# Shaping a nanobody against a Deinococcus luciferase family protein

A single aspartate sits on a loop at the target site, the only acidic residue in a surface built mostly from a helix and neighbouring strands. The target was a luciferase family protein from Deinococcus, possibly one domain of it, and the binder was a 112-residue nanobody. All structures and binding effects described here came from prediction, not measurement.

Target sequence: MNSHKMLSAMTQILQSLARWPGVTLNAHRYGGLGVFVEGQELGQLHDCGLLDVSLTTVDRDVLLKEGRVHPHQTFPESGWVTLPLDGIMDVPLAMKALSMAHARVPHLATLQSIRPQEQR

Starting nanobody: EVQLVESGGGLVQAGGSLRLSCVASGIDISGYFMAWYRQPPGNERDWVATILADVTIYADSVKGRFTVSRDNAKNTLYLQMNSLEPEDTATYYCWDAKNNIWGQGTLVTVSS

Co-folded model of the target and the binder:
Amino acid sequence: MNSHKMLSAMTQILQSLARWPGVTLNAHRYGGLGVFVEGQELGQLHDCGLLDVSLTTVDRDVLLKEGRVHPHQTFPESGWVTLPLDGIMDVPLAMKALSMAHARVPHLATLQSIRPQEQR
Amino acid sequence: EVQLVESGGGLVQAGGSLRLSCVASGIDISGYFMAWYRQPPGNERDWVATILADVTIYADSVKGRFTVSRDNAKNTLYLQMNSLEPEDTATYYCWDAKNNIWGQGTLVTVSS
Repeated sequence: MNSHKMLSAMTQILQSLARWPGVTLNAHRYGGLGVFVEGQELGQLHDCGLLDVSLTTVDRDVLLKEGRVHPHQTFPESGWVTLPLDGIMDVPLAMKALSMAHARVPHLATLQSIRPQEQR
Repeated sequence: EVQLVESGGGLVQAGGSLRLSCVASGIDISGYFMAWYRQPPGNERDWVATILADVTIYADSVKGRFTVSRDNAKNTLYLQMNSLEPEDTATYYCWDAKNNIWGQGTLVTVSS
């Protein structure tokens, strides 16, 4: 694997994440960067060029059709997926996956606050 | 052996500035995620900033005040801290993601 191309993909992902409010990059116990928004883990970015993303199984199944997305080896039933980052052509799919995970964080809080079960 | 050594901490008045250094040996820092974390007295270690190549991302609490830079010839990572506040008081640590190695830390105390 060409480390220059992998590095270019990872830097573009980091640059895109820099535009997201509320992102934290927590040091993972076993290395790598945990990507969090408002305390919720969206994924893990590994310096070996792998991106893990936490999705629902429905979102995972949609994304698996893309051909370069794999079920997470350790947590295949949890919706986690793994994407290799071999070059900048992988960045759009990586950001799509992260955006799908991100959409769950604020929308769940918003949906709970506006549920129309009763009048106010 | 991979080793990270932080320096540049000290006592500074609020509104002041400090520049921290992290000298790396045993690894070329230009190709890896490097980061700054800080541990306020009696609290957990908090993320400050991460860099890969020339791309840097910052915690919201330090954006606009702190700048990370790197000198690849000296294998050194810097943290320029401006407009310091008492809440910035902490031990600052450099972290290498590839080897999961931390430096010993350098203490920054910001007095009012």

Residues are numbered sequentially along each chain, not by an antibody scheme, and every substitution belongs to the binder. Each mutant was made from, and compared with, the baseline, meaning the best design up to that point.

## p.Lys98Arg

The binder's Lys98, in CDR3, lay against target Asp47 and hydrogen-bonded to it through its backbone. The substitution was a large predicted loss for binding. No reliable pose emerged, so the contacts could not explain why keeping the positive charge was not enough.

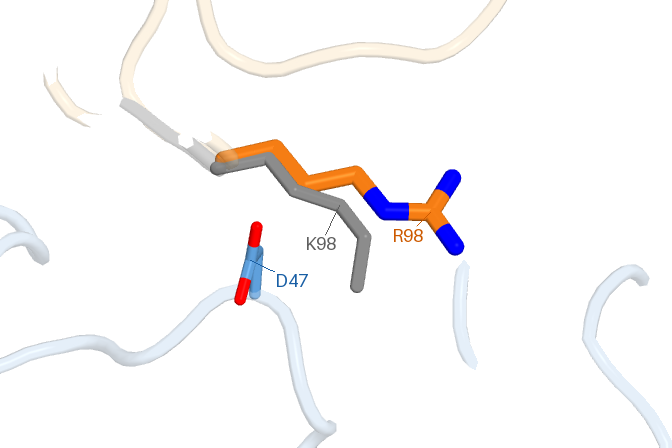
The p.Lys98Arg mutant laid onto the earlier pose near target Asp47, with the old side chain gray, the new one orange and the target blue. Throughout, dashed lines are the polar contacts of just the one model drawn; the discussion ignores those that don't recur across predictions.

## p.Leu52Asn

Leu52, in CDR2, rested on the target helix at Leu7, Met10, Thr11 and Leu14. Under p.Leu52Asn, predicted binding was worse. Asparagine hydrogen-bonded to target Thr11 but gave up the other three residues, and the pose shifted. One polar bond was probably poor payment for a broad hydrophobic contact.

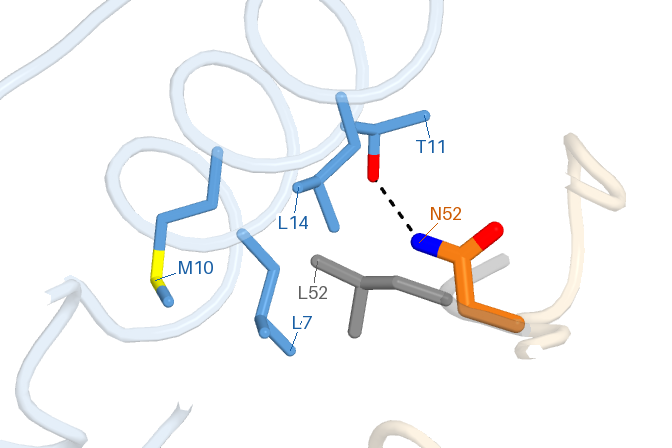
The p.Leu52Asn substitution with target Leu7, Met10, Thr11 and Leu14.

## p.Val55Pro

Val55, also in CDR2, touched target Thr11, Leu14 and Gln15. The proline mutant was expected to bind far less tightly than the baseline, and it could not be placed with confidence. Proline restricts the backbone and lacks an amide hydrogen, so it may have distorted the loop.

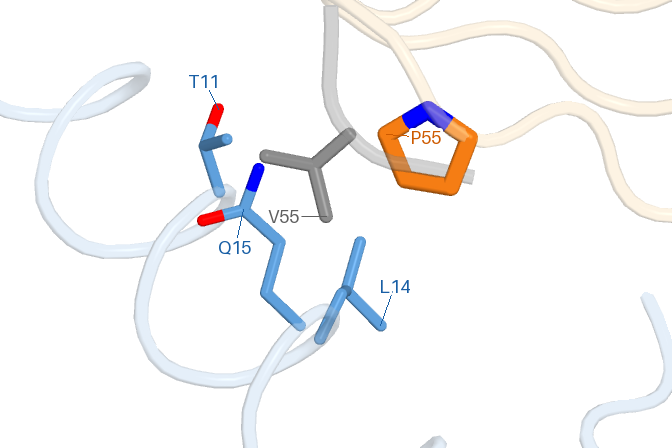
The p.Val55Pro substitution with target Thr11, Leu14 and Gln15.

## p.Phe33Leu/p.Ile57Leu/p.Asn99Glu

Phe33, in CDR1, reached target Met10, Leu14, Leu33, Leu45 and Asp47. Ile57, in CDR2, lay between helix and strand on target Leu17, Ala18, Val23 and Leu25, while Asn99, in CDR3, had no lasting contact. Together the substitutions left a much weaker binder in the prediction.

The leucine at binder position 33 kept only target Leu33. Leu57 met target Leu14, Ala18 and Leu25, Glu99 stayed unengaged, and the binder's Lys98 let go of target Asp47. Poorer hydrophobic packing was a plausible cause, though this mutant could not apportion the blame.

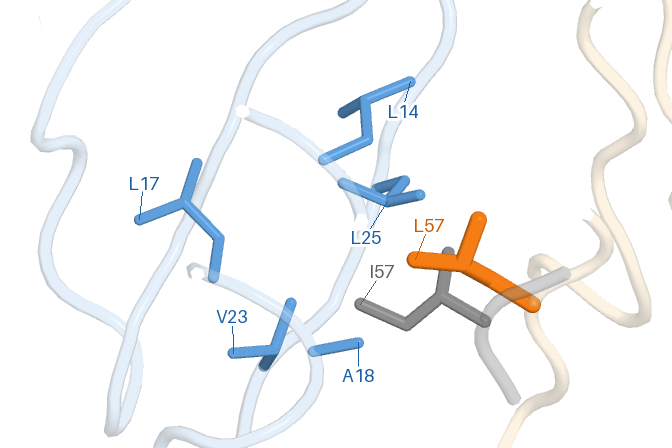
The p.Ile57Leu substitution with target Leu14, Leu17, Ala18, Val23 and Leu25.

## p.Phe33Asp/p.Leu52Tyr/p.Ile57Leu

The binder's Phe33, Leu52 and Ile57 together covered the target helix from Leu7 to Ala18 and parts of the adjacent strands. With all three replaced, binding was predicted to weaken sharply. There was no trustworthy pose. A charge among leucines and a bulky ring against the helix could each have hurt, but their effects were not separable.

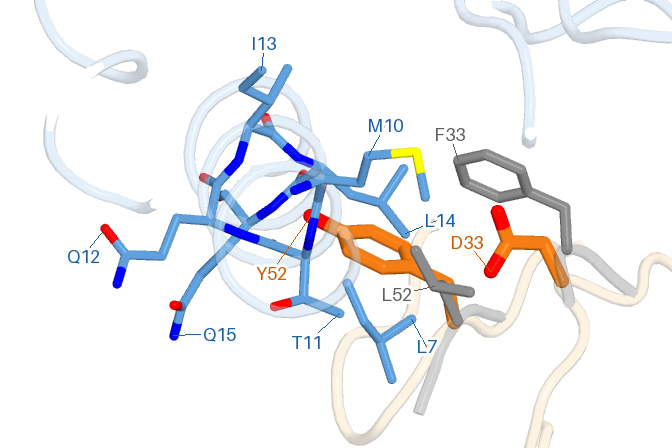
The p.Phe33Asp and p.Leu52Tyr substitutions laid onto the earlier pose, with target residues including Leu7, Met10, Thr11 and Leu14.

## p.Gly31Met/p.Leu52Ile/p.Asn100Gln

The binder's Gly31, in CDR1, only grazed target Leu7, whereas Leu52 sat firmly on the helix. Asn100, in CDR3, hydrogen-bonded to the backbone of target Arg29 and touched target Gly31. The combination was a large computed loss for binding. No dependable pose was found, leaving the cause open, although two of the substitutions looked conservative.

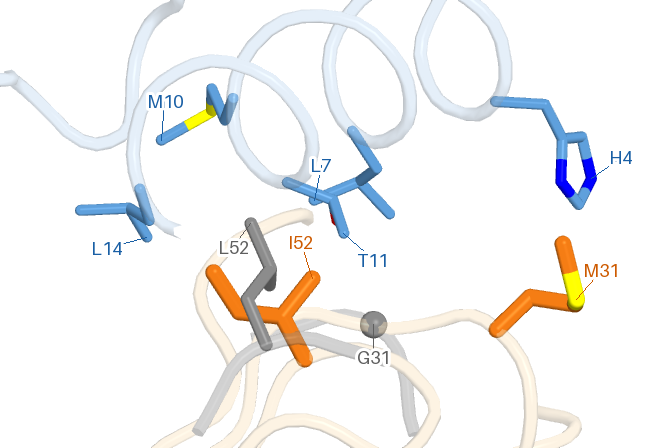
The p.Leu52Ile and p.Gly31Met substitutions with target His4, Leu7, Met10, Thr11 and Leu14.

## p.Tyr32Arg

Tyr32, in CDR1, just brushed target Asp47. Under p.Tyr32Arg, modelled binding was worse. Arginine found no steady partner, and the backbone hydrogen bond from binder Lys98 to target Asp47 disappeared, along with some CDR2 packing. Placing a positive charge near an aspartate did not ensure that the two would pair.

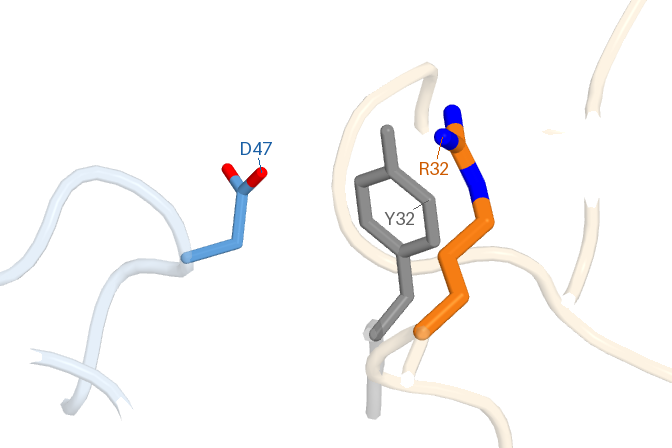
The p.Tyr32Arg substitution with target Asp47.

## p.Ile57Gln

Ile57 occupied the nonpolar patch formed by target Leu17, Ala18, Val23 and Leu25. The glutamine mutant was expected to bind much less tightly than the baseline. Its pose was too uncertain to interpret, but a polar amide would probably be costly to bury among those side chains.

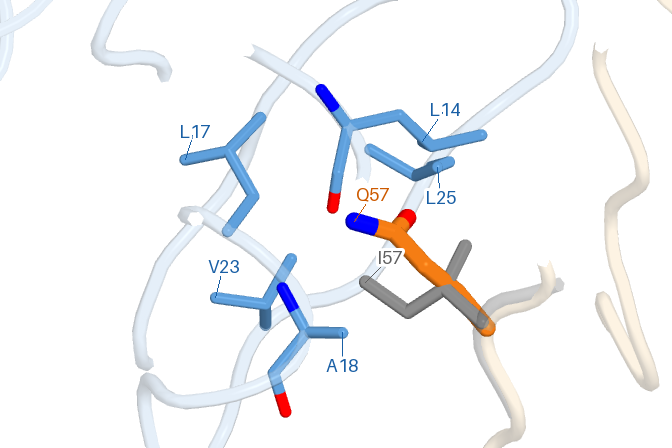
The p.Ile57Gln mutant laid onto the earlier pose, with target Leu14, Leu17, Ala18, Val23 and Leu25.

## p.Ile57Leu

Here Ile57, in that same patch, was exchanged for its isomer with nothing else altered. This left a far weaker predicted binder. Leucine touched target Leu14, Ala18 and Leu25 but not Leu17 or Val23, and the binder's Lys98 no longer packed against target Asp47. With size and hydrophobicity preserved, shape was the likely problem: isoleucine branches at the beta carbon, leucine one carbon farther out.

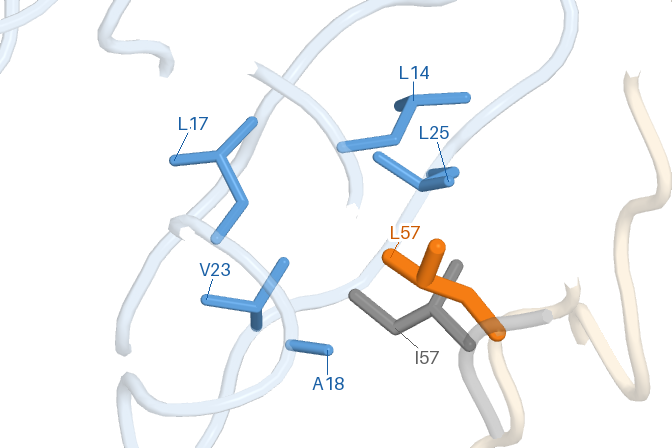
The p.Ile57Leu substitution with target Leu14, Leu17, Ala18, Val23 and Leu25.

## p.Ile57Val

This substitution removed one carbon from Ile57, which bridged the target's helix and strand. With valine introduced, binding was predicted to improve, and the mutant became the baseline.

Val57 touched only target Leu14 and Ala18. Elsewhere, binder Tyr37 gained target Asn26, binder Trp95 gained target Gly32, and the backbone of binder Gly31 hydrogen-bonded to target Asn2, while binder Thr50 and Val55 each lost a contact. Valine kept the beta branch that leucine and glutamine lacked, and its smaller size may have let the rest of the interface settle.

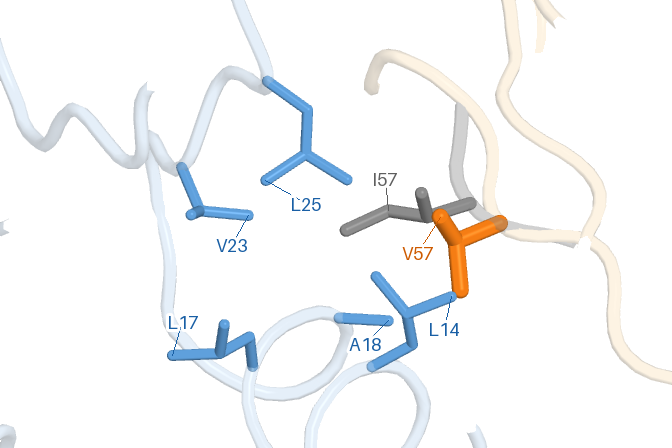
The p.Ile57Val substitution with target Leu14, Leu17, Ala18, Val23 and Leu25.

## p.Leu52Val

In the new baseline, Leu52 still spanned target Leu7, Met10, Thr11 and Leu14. Shortening it was a large predicted loss for binding. Valine reached only Thr11 and Leu14 on the target, and the backbone hydrogen bonds of binder Gly31 and Lys98 were lost. This position apparently needed leucine's reach as well as its hydrophobicity.

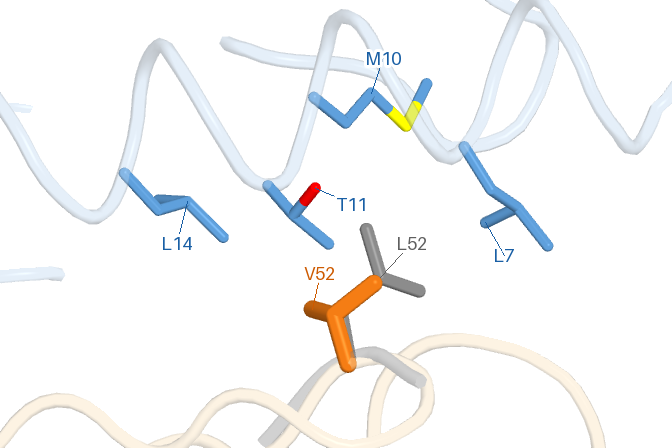
The p.Leu52Val substitution with target Leu7, Met10, Thr11 and Leu14.

## p.Tyr32Phe/p.Ala53Leu/p.Lys98Arg

Tyr32 made only glancing contact with target Met1 and Asp47, as did Ala53, in CDR2, with target Thr11. Lys98 lay against target Asp47 with its backbone hydrogen bond. Under the three substitutions, predicted binding was better, and all were carried into the baseline.

Phe32 packed against target Leu7, Met10, His46 and Asp47, Leu53 covered target Leu7 and Thr11, and Arg98 formed a salt bridge with target Asp47. A few contacts went, including the hydrogen bond to target Asn2. Dropping the hydroxyl may have let the ring settle into nonpolar surroundings, while leucine extended the cover of the helix. No single substitution could take the credit, and since p.Lys98Arg alone had fared badly in the starting design, its effect seemed to depend on context.

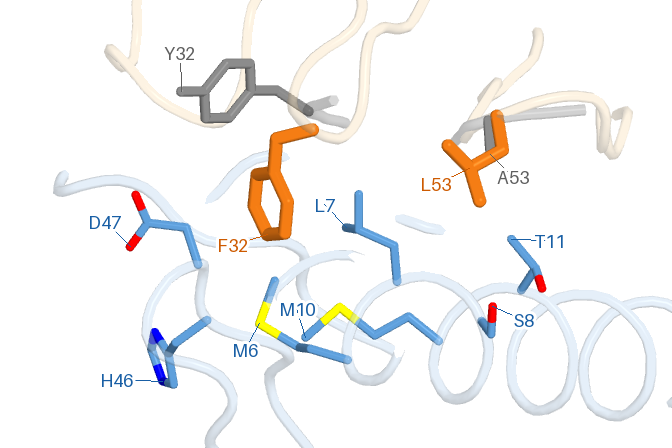
The p.Tyr32Phe and p.Ala53Leu substitutions with target residues including Leu7, Met10, Thr11, His46 and Asp47.

## p.Phe33Leu

The binder's Phe33 now sat among target Met10, Leu14, Leu33 and Leu45. The leucine mutant was expected to bind far less tightly than the baseline. The new side chain hardly reached even target Leu33, and the neighbouring binder Phe32 lost target Met10 and Asp47. The ring probably both filled this hollow and helped position its neighbour.

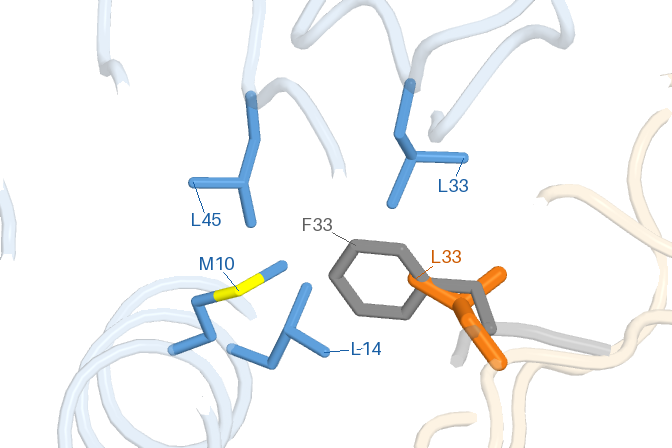
The p.Phe33Leu substitution with target Met10, Leu14, Leu33 and Leu45.

## p.Gly31Arg

The binder's Gly31 was at the rim, scarcely in contact with target Leu7. The substitution left a roughly equal predicted binder, and the baseline was kept. Arginine likewise only grazed target Leu7, suggesting room for a long side chain but nothing to gain. The salt bridge between binder Arg98 and target Asp47 vanished without evident cost, so it may not have been essential.

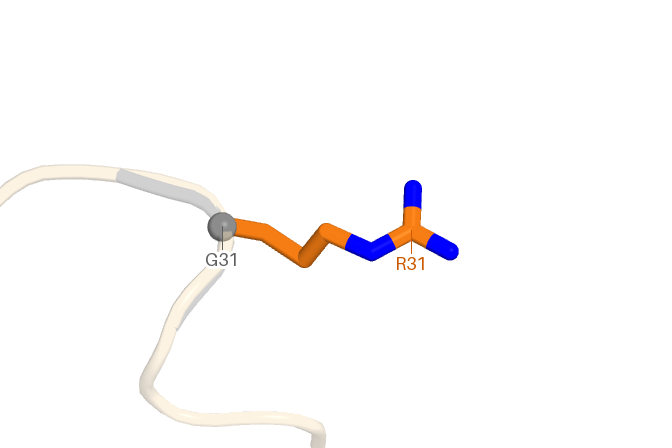
The p.Gly31Arg substitution, with no target residue close enough to be drawn.

## p.Phe32Leu

Phe32 linked Leu7 and Met10 on the target helix with target His46 and Asp47. With leucine in its place, binding was predicted to weaken greatly. Leu32 held no steady contact, and a new touch between binder Leu52 and target Leu14 did not compensate. Hydrophobicity alone seemed insufficient without the length and flat face of the ring.

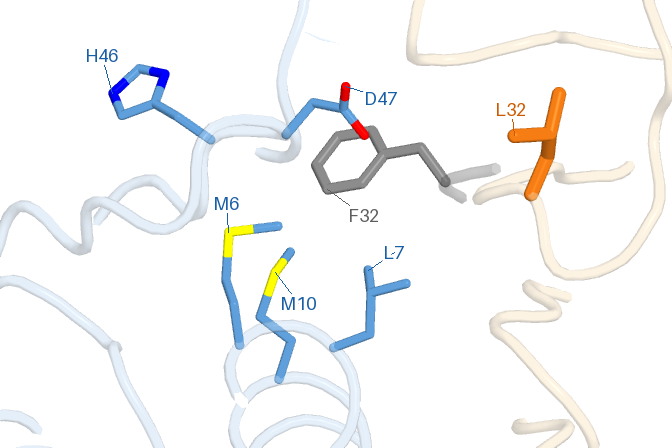
The p.Phe32Leu substitution with target Met6, Leu7, Met10, His46 and Asp47.

## p.Phe32His

This mutant exchanged Phe32, with those same target contacts, for a smaller and more polar ring. It was a computed loss for binding, though a milder one than leucine. His32 had no lasting partner, while binder Phe33 and Arg98 gained packing on target Asp47. Of the residues tried here, only phenylalanine packed steadily, which suggested a need for a ring both large and nonpolar.

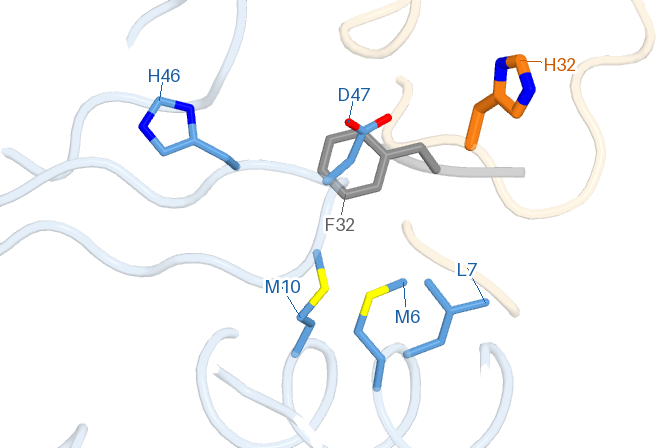
The p.Phe32His substitution with target Met6, Leu7, Met10, His46 and Asp47.

## p.Gly31Asp/p.Phe33Tyr/p.Leu52Val

The binder's Gly31 skimmed target Leu7, Phe33 filled its hydrophobic hollow, and Leu52 lay on target Leu7, Met10 and Thr11. Under these substitutions, predicted binding was far worse.

The pose shifted. Asp31 hydrogen-bonded to target His4 and Val52 kept leucine's partners, but Tyr33 moved onto target Leu7, Met10 and Asp47, and binder Phe32 lost those same residues. The added hydroxyl may have driven the ring out of the hollow, but p.Leu52Val had already been harmful alone, so the cause remained uncertain.

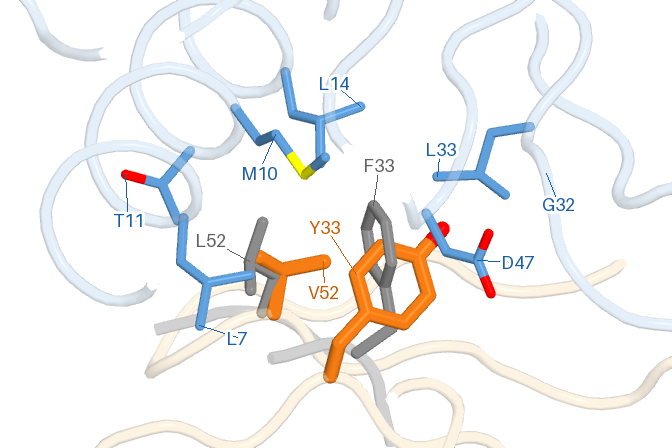
The p.Phe33Tyr and p.Leu52Val substitutions, with the old binder laid onto the new pose and target residues including Leu7, Met10, Leu14, Leu33 and Asp47.

## The final design

The best design carried p.Tyr32Phe/p.Ala53Leu/p.Ile57Val/p.Lys98Arg. It was predicted to bind far better than the starting nanobody, with a confidently modelled interface.

Final nanobody: EVQLVESGGGLVQAGGSLRLSCVASGIDISGFFMAWYRQPPGNERDWVATILLDVTVYADSVKGRFTVSRDNAKNTLYLQMNSLEPEDTATYYCWDARNNIWGQGTLVTVSS

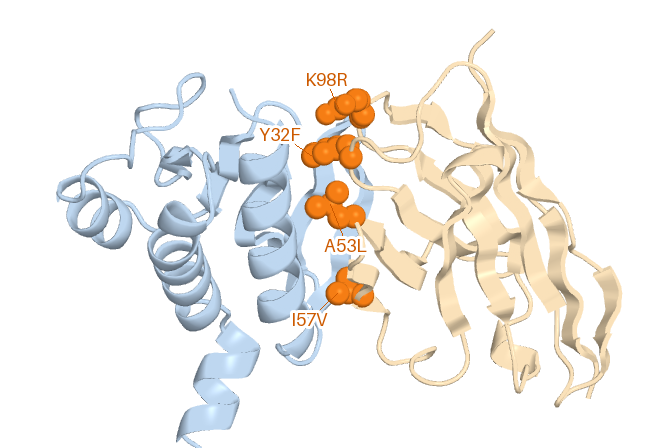
The final complex, with the target pale blue, the binder pale orange and the side chains that differ from the start as orange spheres.

## What this target wants from a binder

The predictions favored closely fitted hydrophobic side chains along the target helix and the strands beside it. In CDR1, that meant phenylalanine at both 32 and 33, the first spanning from target Leu7 to Asp47 and the second sitting among target Met10, Leu14, Leu33 and Leu45. In CDR2, it meant leucine at 52, accompanied by Leu53 and Val55 along the helix, and a small beta-branched residue at 57, preferably valine.

Binder Tyr37 and Asn100 supplied hydrogen bonds to the target backbone, while binder Trp47, Trp95 and Trp102 packed on the strands. None was varied alone, so their importance was inferred from contacts. Arginine at binder position 98 could pair with target Asp47, but was favored only in company with other substitutions.

The predictions argued against smaller or more polar replacements at binder positions 32, 33 and 52, proline at 55, and leucine or glutamine at 57. They favored preserving the shape of the nonpolar fit over adding a polar contact at its expense.